# A minibinder against a DUF7344 domain

The surface covered by the binder is a mostly helical face of a DUF7344 domain-containing protein from Natrialbaceae. Aromatic and aliphatic side chains lie in its middle, with acidic groups on either side and an arginine among them. The binder has 65 residues and presents two helices joined by a loop.

Target sequence: MVNTYSRTGSYPIVEDGSGSTFDRLFTVLADQRRRYVLYYLQMTPRDVVQYDQLVTKVAEWETESDTPPTEDHLEEIELALQHHHLPRLEDYGMIDYDPRTKTIRYCDDISKQEWLEQAKTEEIGHNELQG

Starting binder sequence: NPKLTAEELLEKYKNLVKFFDRQFKKLKDKLSEKSAEKMIKAMVSMLSDMQKRIIKAIKEEEENQ

The predicted pose of the binder on its target:
Amino acid sequence: MVNTYSRTGSYPIVEDGSGSTFDRLFTVLADQRRRYVLYYLQMTPRDVVQYDQLVTKVAEWETESDTPPTEDHLEEIELALQHHHLPRLEDYGMIDYDPRTKTIRYCDDISKQEWLEQAKTEEIGHNELQG
Amino acid sequence: NPKLTAEELLEKYKNLVKFFDRQFKKLKDKLSEKSAEKMIKAMVSMLSDMQKRIIKAIKEEEENQ
Repeated sequence: MVNTYSRTGSYPIVEDGSGSTFDRLFTVLADQRRRYVLYYLQMTPRDVVQYDQLVTKVAEWETESDTPPTEDHLEEIELALQHHHLPRLEDYGMIDYDPRTKTIRYCDDISKQEWLEQAKTEEIGHNELQG
Repeated sequence: NPKLTAEELLEKYKNLVKFFDRQFKKLKDKLSEKSAEKMIKAMVSMLSDMQKRIIKAIKEEEENQ
């Protein structure tokens, strides 16, 4: 197959990542906060989620207590999502983020991977509600 | 928001290690070298984050005794 690589670098290269769900999945899973984003998207019954609801849920998981997340924690999450995590997920085609409406639509074929569901169960716990 | 004990987190850590070992053996020869490297990085990230949560839980439980 591979001789996209027989060229010395002058041809366009077809990335095998476009056909490899695992490649994109594992790339984004190397960060805990991005994992939590994907877990939430996987749990909700809707194709579209509100940014503020996502921020709240991620904060709850990161807080790991009955105490509500602090305002400083929520602000930190918002900055990280806006400037780093959402753009990266969007670059990989996993979400579409509309900043005008503050809505996120997820890519169903990535977010429904069995591997992700098993990872979620072990990382955040058995007793989480499923959407 | 349920809070897991250090013991519960340790059990989940052990389960995650077993899951990763099984998945790595199952998928290693089916993934490109690049994808396998990314799988390992994701696994290491998840285990490292769980370890930090376990350590935090242990310290909090010791302070409350």

All structures here are models, and the verdict on whether a mutation strengthens, weakens or maintains binding comes from computation, not experiment.

At the start, the binder's first helix lies along target W115, Q118 and E122, and its connecting loop covers target F22. The second helix runs from target D23 and F26, past A30 and R35, to E123 and E64. Each design is made from, and compared with, the best one so far, called the parent. Mutations always refer to the binder.

1. The design with N1D, F19Y, Q23L and L27I comes out far behind the starting binder in the prediction. In that parent, binder F19 and Q23 rest against target W115, F19 also meets target Q118, and L27 touches target F22, while N1 only grazes the target. Three mutations thus alter the polarity or shape of side chains facing aromatic rings. The mutant cannot be placed reliably, so the loss cannot be traced to any one of them.

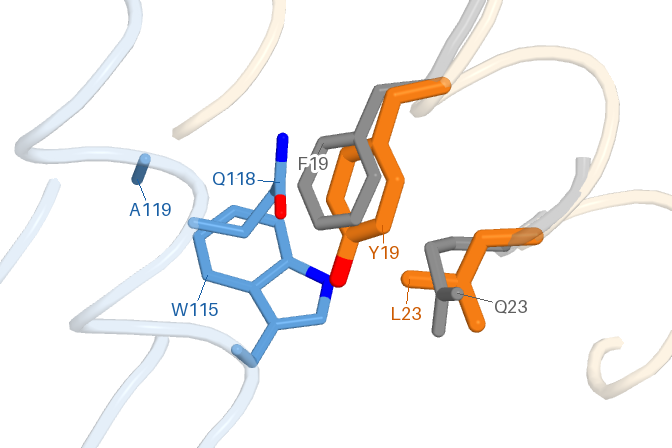
F19Y and Q23L overlaid on the parent's pose near target W115, Q118 and A119, with old side chains gray, new ones orange and target residues blue. Throughout, dashed lines are the polar contacts of just the one model drawn; the discussion ignores those that don't recur across predictions.

2. Combining K3Y, Q23Y, L27I and M50A also leaves the design far behind. Binder K3 is marginal to the parent's interface, whereas Q23, L27 and M50 contact target W115, F22 and E123, respectively. Tyrosine adds bulk at 23 and alanine removes it at 50. Either could spoil the fit, but the prediction gives no dependable complex in which to check.

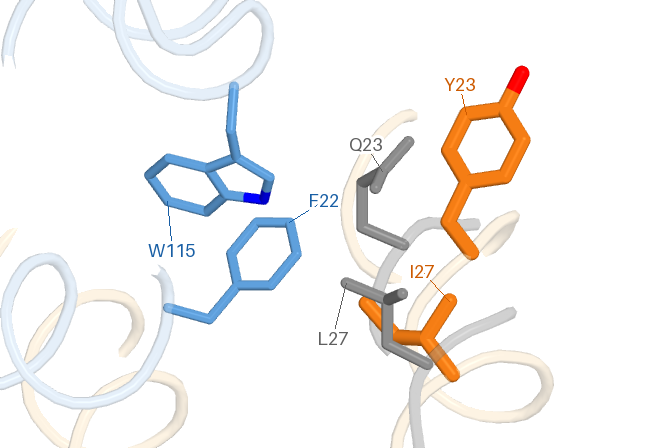
L27I and Q23Y overlaid on the parent's pose, with target F22 and W115.

3. With K56R, the design comes out level with the parent. The lysine, on the second helix, has no lasting contact, while the arginine forms a salt bridge with target E64. Binder K3 and N15 also pick up contacts with target E64 and E122. An exposed ion pair competes with water, which may be why this one brings no predicted benefit. The mutation is not kept.

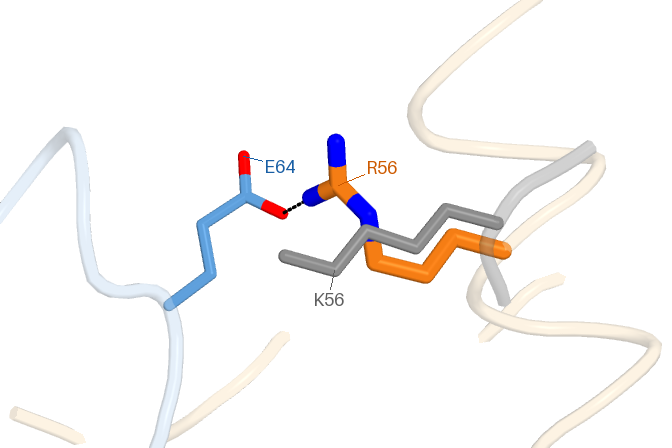
K56R beside target E64.

4. L31V, S35E, M39F and R53K together fall far behind. In the parent, binder L31 and M39 cover target F22 and F26, S35 hydrogen-bonds to target D23, and R53 bridges target E64 and the backbone of E123. Glutamate at 35 would face a like charge, and lysine at 53 offers fewer hydrogen-bonding options than arginine. Both are only possible causes, since the mutant's placement is uncertain.

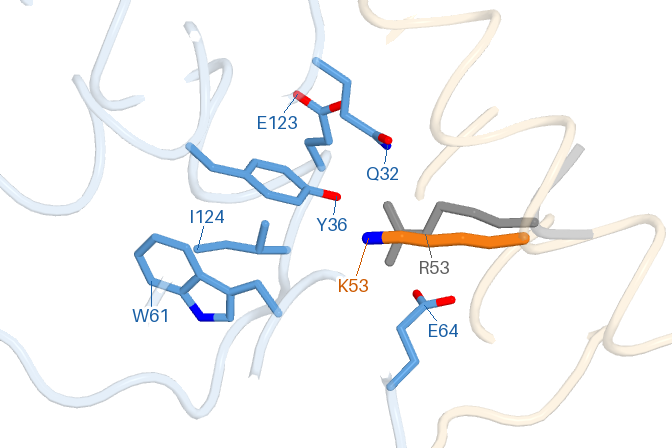
R53K overlaid on the parent's pose, among target Q32, Y36, E64 and E123.

5. M39L on its own comes out behind in the prediction. Methionine and leucine at this second-helix position both lie against target F26. The branched leucine may fit these surroundings less easily, but the contacts show no clear reason for the decline.

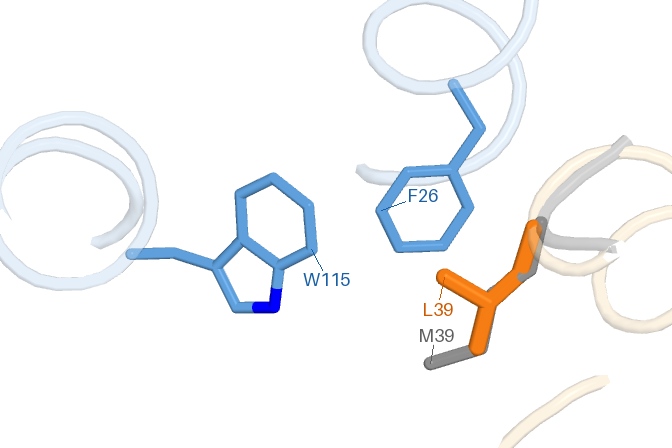
M39L with target F26 and W115.

6. The prediction puts the combination of Q23S, S35K, M39V and R53Y far behind. Serine and valine shorten the side chains that reach target W115 and F26, and tyrosine removes the charge paired with target E64. Lysine at 35 could in principle complement target D23, but no credible binding arrangement emerges, and the individual effects remain unknown.

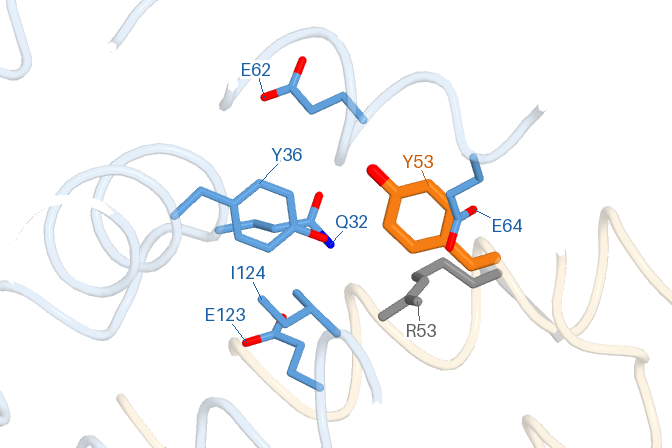
R53Y overlaid on the parent's pose, near target Q32, Y36, E64 and E123.

7. R53Y alone comes out far behind as well. The parent's arginine, late in the second helix, makes a salt bridge with target E64 and a hydrogen bond to the backbone of target E123. Tyrosine still touches E64 but hydrogen-bonds to target Q32 and Y36 instead, and the binder shifts. A neutral ring appears to be a poor substitute for a cation in this acidic corner, even when it finds new partners.

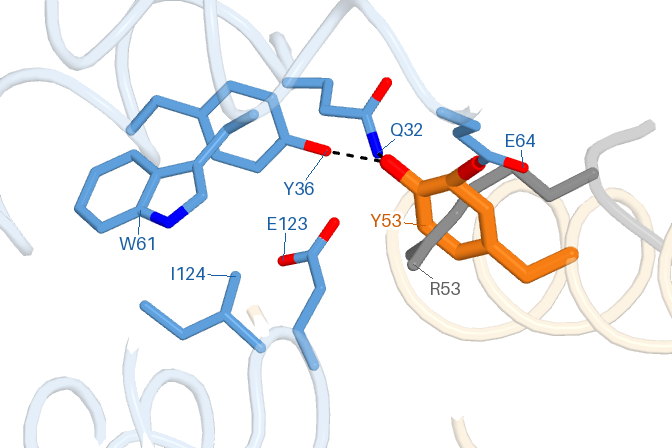
R53Y among target Q32, Y36, E64 and E123.

8. M46F moves the design ahead in the prediction. Methionine in the middle of the second helix contacts target R35 and A119. Phenylalanine keeps both and extends to target W115 and E123, while binder N15 gains a hydrogen bond to target E122. The broad, rigid ring probably fills the space between these target side chains more completely. This design becomes the parent.

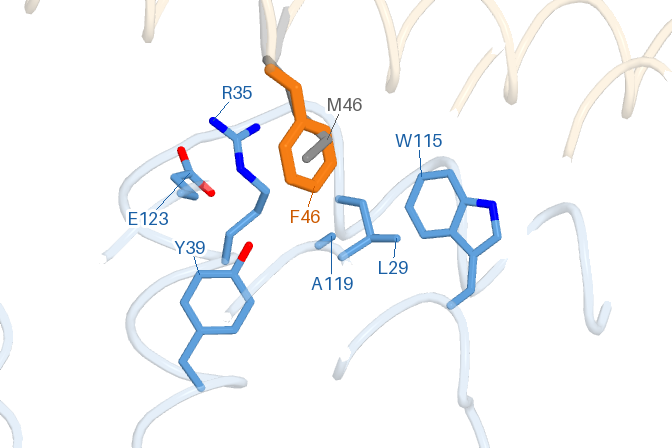
M46F surrounded by target L29, R35, W115, A119 and E123.

9. F19N finishes about even with the new parent. Phenylalanine on the first helix lies against target W115 and Q118. Asparagine gives up Q118 but still touches W115 and hydrogen-bonds to its backbone, and binder L31 gains contact with target F26. These gains may offset the lost ring, suggesting that position 19 need not be aromatic. The parent retains F19.

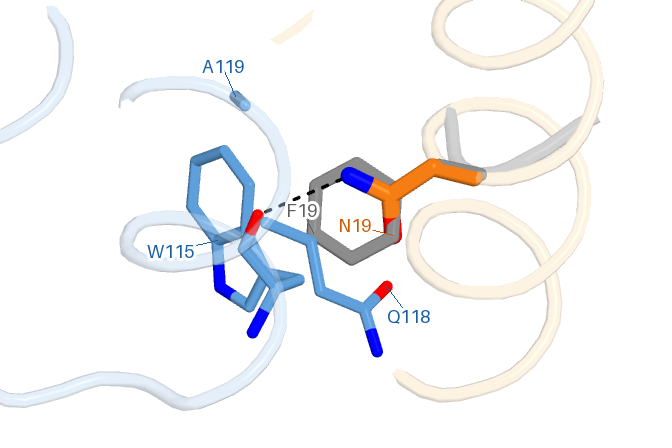
F19N near target W115, Q118 and A119, with the old binder overlaid on the new pose.

10. M50I drops the design far behind. Methionine, one turn beyond binder F46, reaches target E123, whereas isoleucine holds no persistent contact. New contacts from binder F19 to target E114 and from binder M43 to target W115 do not make up the difference. The shorter, β-branched side chain may lack the necessary reach or sit less comfortably in the helix.

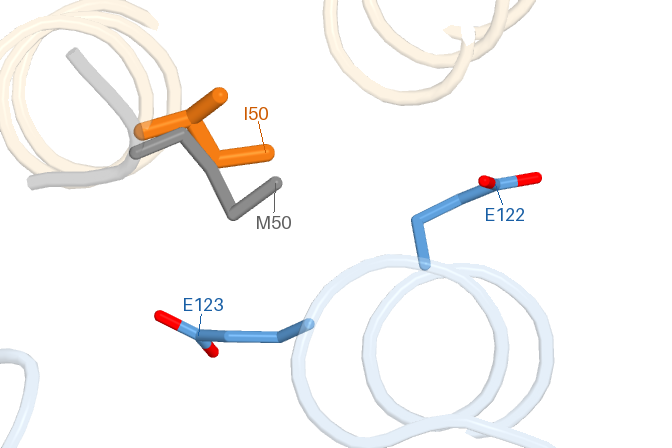
M50I opposite target E122 and E123.

11. The L31Q design comes out far behind in the prediction. Leucine in the connecting loop rests on target F22, which glutamine only skims, and binder K38 loses its hydrogen bond to target T27. A polar amide is probably a poor cover for this hydrophobic ring, and the disturbance seems to spread to the second helix.

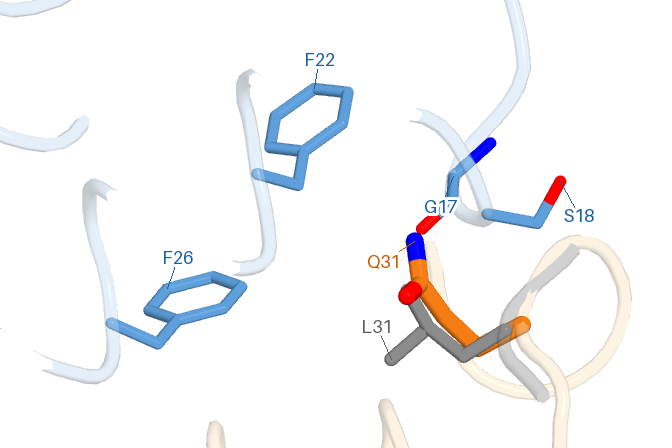
L31Q near target F22 and F26.

12. K12M leaves the design far behind. In the current parent, this first-helix lysine lies against target E122 and forms a salt bridge with it. Methionine has a similar length but neither a charge nor a hydrogen-bond donor. No reliable complex is obtained, so the need for a polar partner to E122 is inferred from the parent's structure.

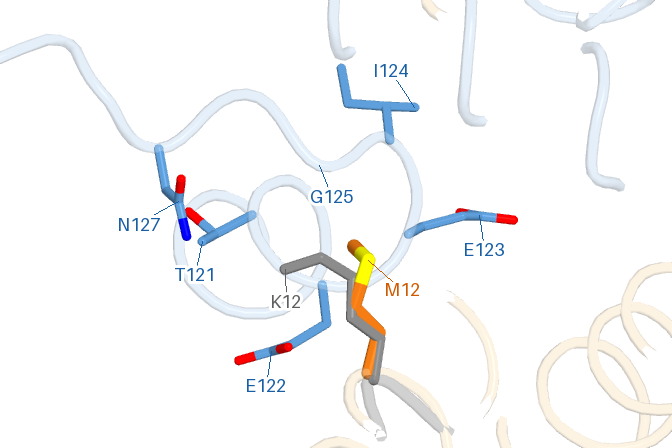
K12M overlaid on the parent's pose, near target T121, E122 and E123.

13. With L31H, the prediction again places the design far behind. Histidine puts a flat, polar ring where the loop's leucine meets target F22, and the binder no longer has a well-defined position. Together with L31Q, this suggests a preference for a nonpolar side chain here.

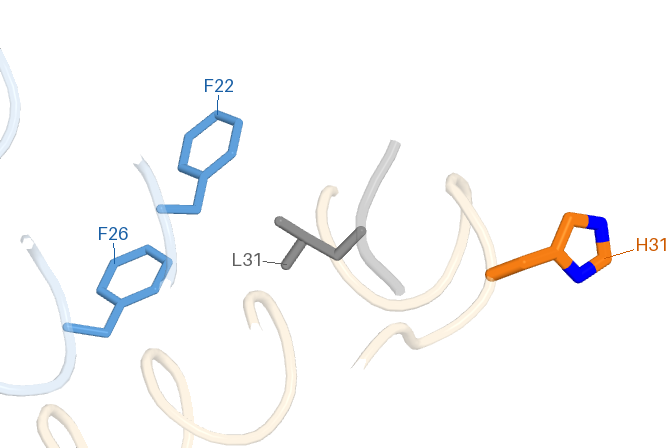
L31H overlaid on the parent's pose, with target F22 and F26.

14. The set F20W, Q23V, S35H and R53Y comes out far behind. Binder F20 and Q23 both touch target W115 in the parent, S35 only brushes target D23 and F26, and R53 pairs with target E64. The mutant's placement is too doubtful to interpret. R53Y, unfavorable alone in design 7, might account for the result, so little can be learned about the other mutations.

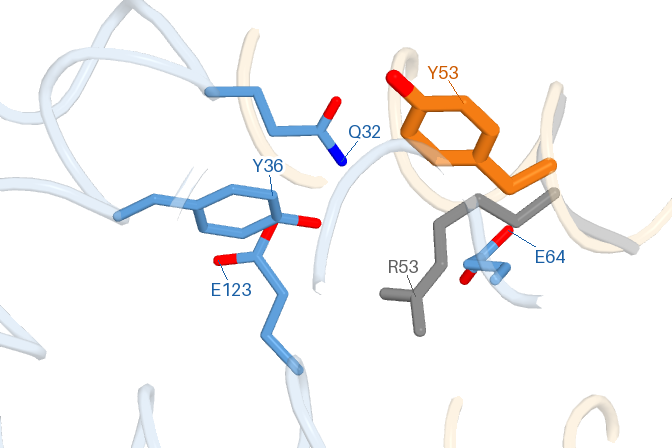
R53Y overlaid on the parent's pose, with target Q32, Y36, E64 and E123.

15. K12P puts the design far behind the parent. The salt bridge with target E122 disappears, and proline makes no sustained contact. The binder shifts, and its K38 loses touch with target D23 and T27 at the other end of the interface. Proline lacks a backbone amide hydrogen, so distortion of the first helix may compound the loss of the polar side chain.

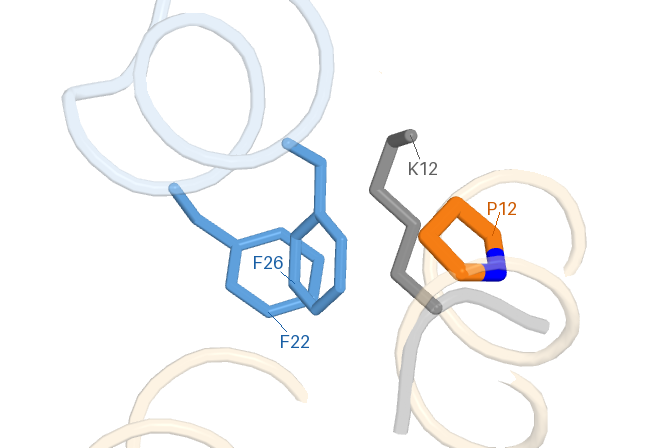
K12P, with the old binder overlaid on the new pose and target F22 and F26 drawn.

16. K12H, K38L, M39L and V44T together come out ahead in the prediction. Histidine at 12 replaces the salt bridge to target E122 with a hydrogen bond, keeping a polar link that methionine and proline cannot offer. Leucine at 38 gives up the hydrogen bond to target T27, stays against D23 and adds contact with F26. Position 39 touches target F26 and W115 before and after, and position 44 has no regular contact in either form. Elsewhere, binder K3 gains contact with target E64, and N15 loses its hydrogen bond to target E122. Better nonpolar coverage of F26 is a plausible explanation, but no mutation can be credited separately. M39L was unfavorable alone in the starting binder, so it is either helped by its new neighbors or outweighed. All four mutations pass into the new parent.

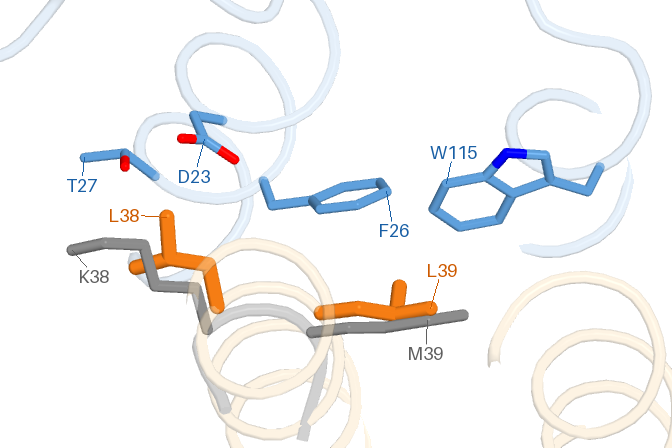
K38L and M39L with target D23, F26, T27 and W115.

17. L39Y comes out on a par with this parent. Leucine touches target F26 and W115, while tyrosine keeps only F26. Binder F20 loses contact with target W115 and A119, but L27 meets target F22 and N15 regains its hydrogen bond to target E122. The larger ring seems to redistribute contacts without net gain, and leucine stays.

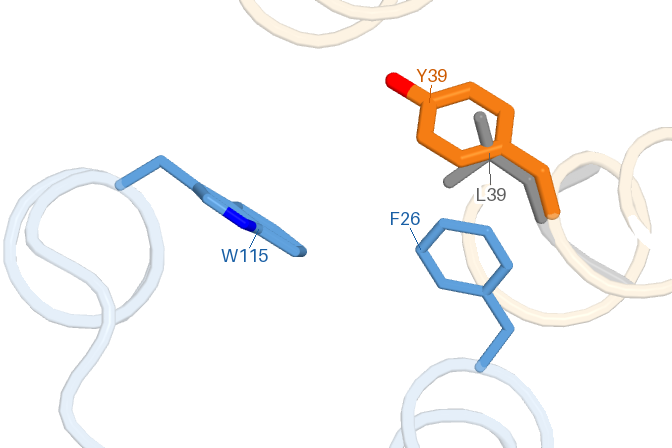
L39Y with target F26 and W115.

18. A design carrying Q23D, L31Q, L38F and K56S lands far behind, and it is modelled in a different orientation. Position 23 loses target W115, position 31 leaves target F22 and F26 for A30, and position 56 loses its faint contact with target T63. Phenylalanine at 38 moves from target D23 and F26 to L29, R35, W115 and A119, much of the site that binder F46 occupies in the parent. Its new contacts therefore reflect a displaced binder. L31Q is a suspect, given design 11, though the others may contribute.

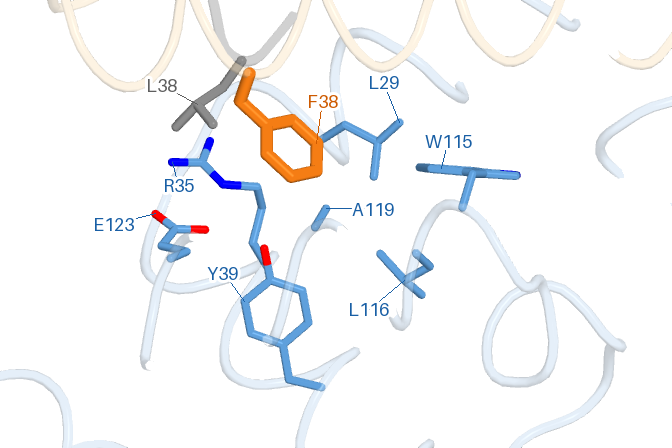
L38F among target L29, R35, W115 and A119, with the old binder overlaid on the new pose.

19. P2I comes out neither ahead nor behind. Neither side chain on the binder's N-terminal tail engages the target consistently, which fits the unchanged standing. Elsewhere, binder N15 gains a hydrogen bond to target E122 and L39 loses contact with target W115. The mutation is not adopted.

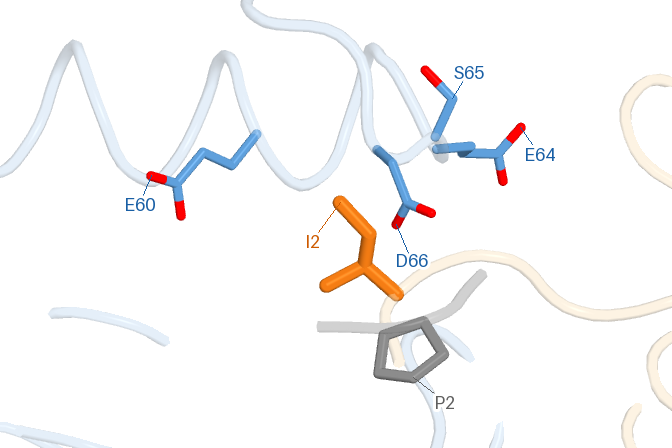
P2I with target E60, E64, S65 and D66.

The best design overall is design 16, which carries M46F from design 8 along with K12H, K38L, M39L and V44T. It comes out ahead of the starting binder in the prediction, and its interface is modelled with confidence.

Final binder sequence: NPKLTAEELLEHYKNLVKFFDRQFKKLKDKLSEKSAELLIKAMTSFLSDMQKRIIKAIKEEEENQ

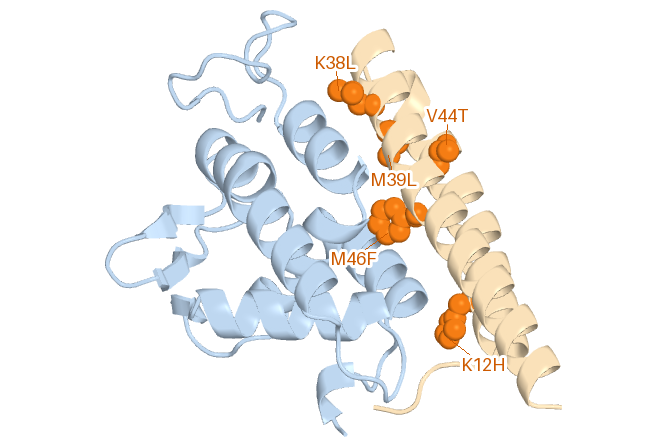
The final complex, with the target pale blue, the binder pale orange and side chains that differ from the start as orange spheres.

For this target, the predictions favor a nonpolar center with matched polar groups around it. Phenylalanine at binder position 46, against target R35, A119 and E123, is the only improvement isolated to one mutation. Binder L31 covers target F22 and joins L38, L39 and A42 around target F26, while F19, F20 and Q23 meet target W115. Asparagine at 19 and tyrosine at 39 are tolerated.

Around the edge, the predictions favor arginine at 53 for target E64 and the E123 backbone, and a hydrogen-bond donor such as lysine or histidine at 12 for target E122. Binder S45 and D49 engage target R35, and S35 bonds to target D23, although none is tested alone. Methionine is preferred to isoleucine at 50, even though it makes no stable contact in the final model. The substitutions to avoid are polar residues at 31, tyrosine at 53, and methionine or proline at 12. An extra salt bridge from 56 or a hydrophobic residue at 2 offers no predicted advantage.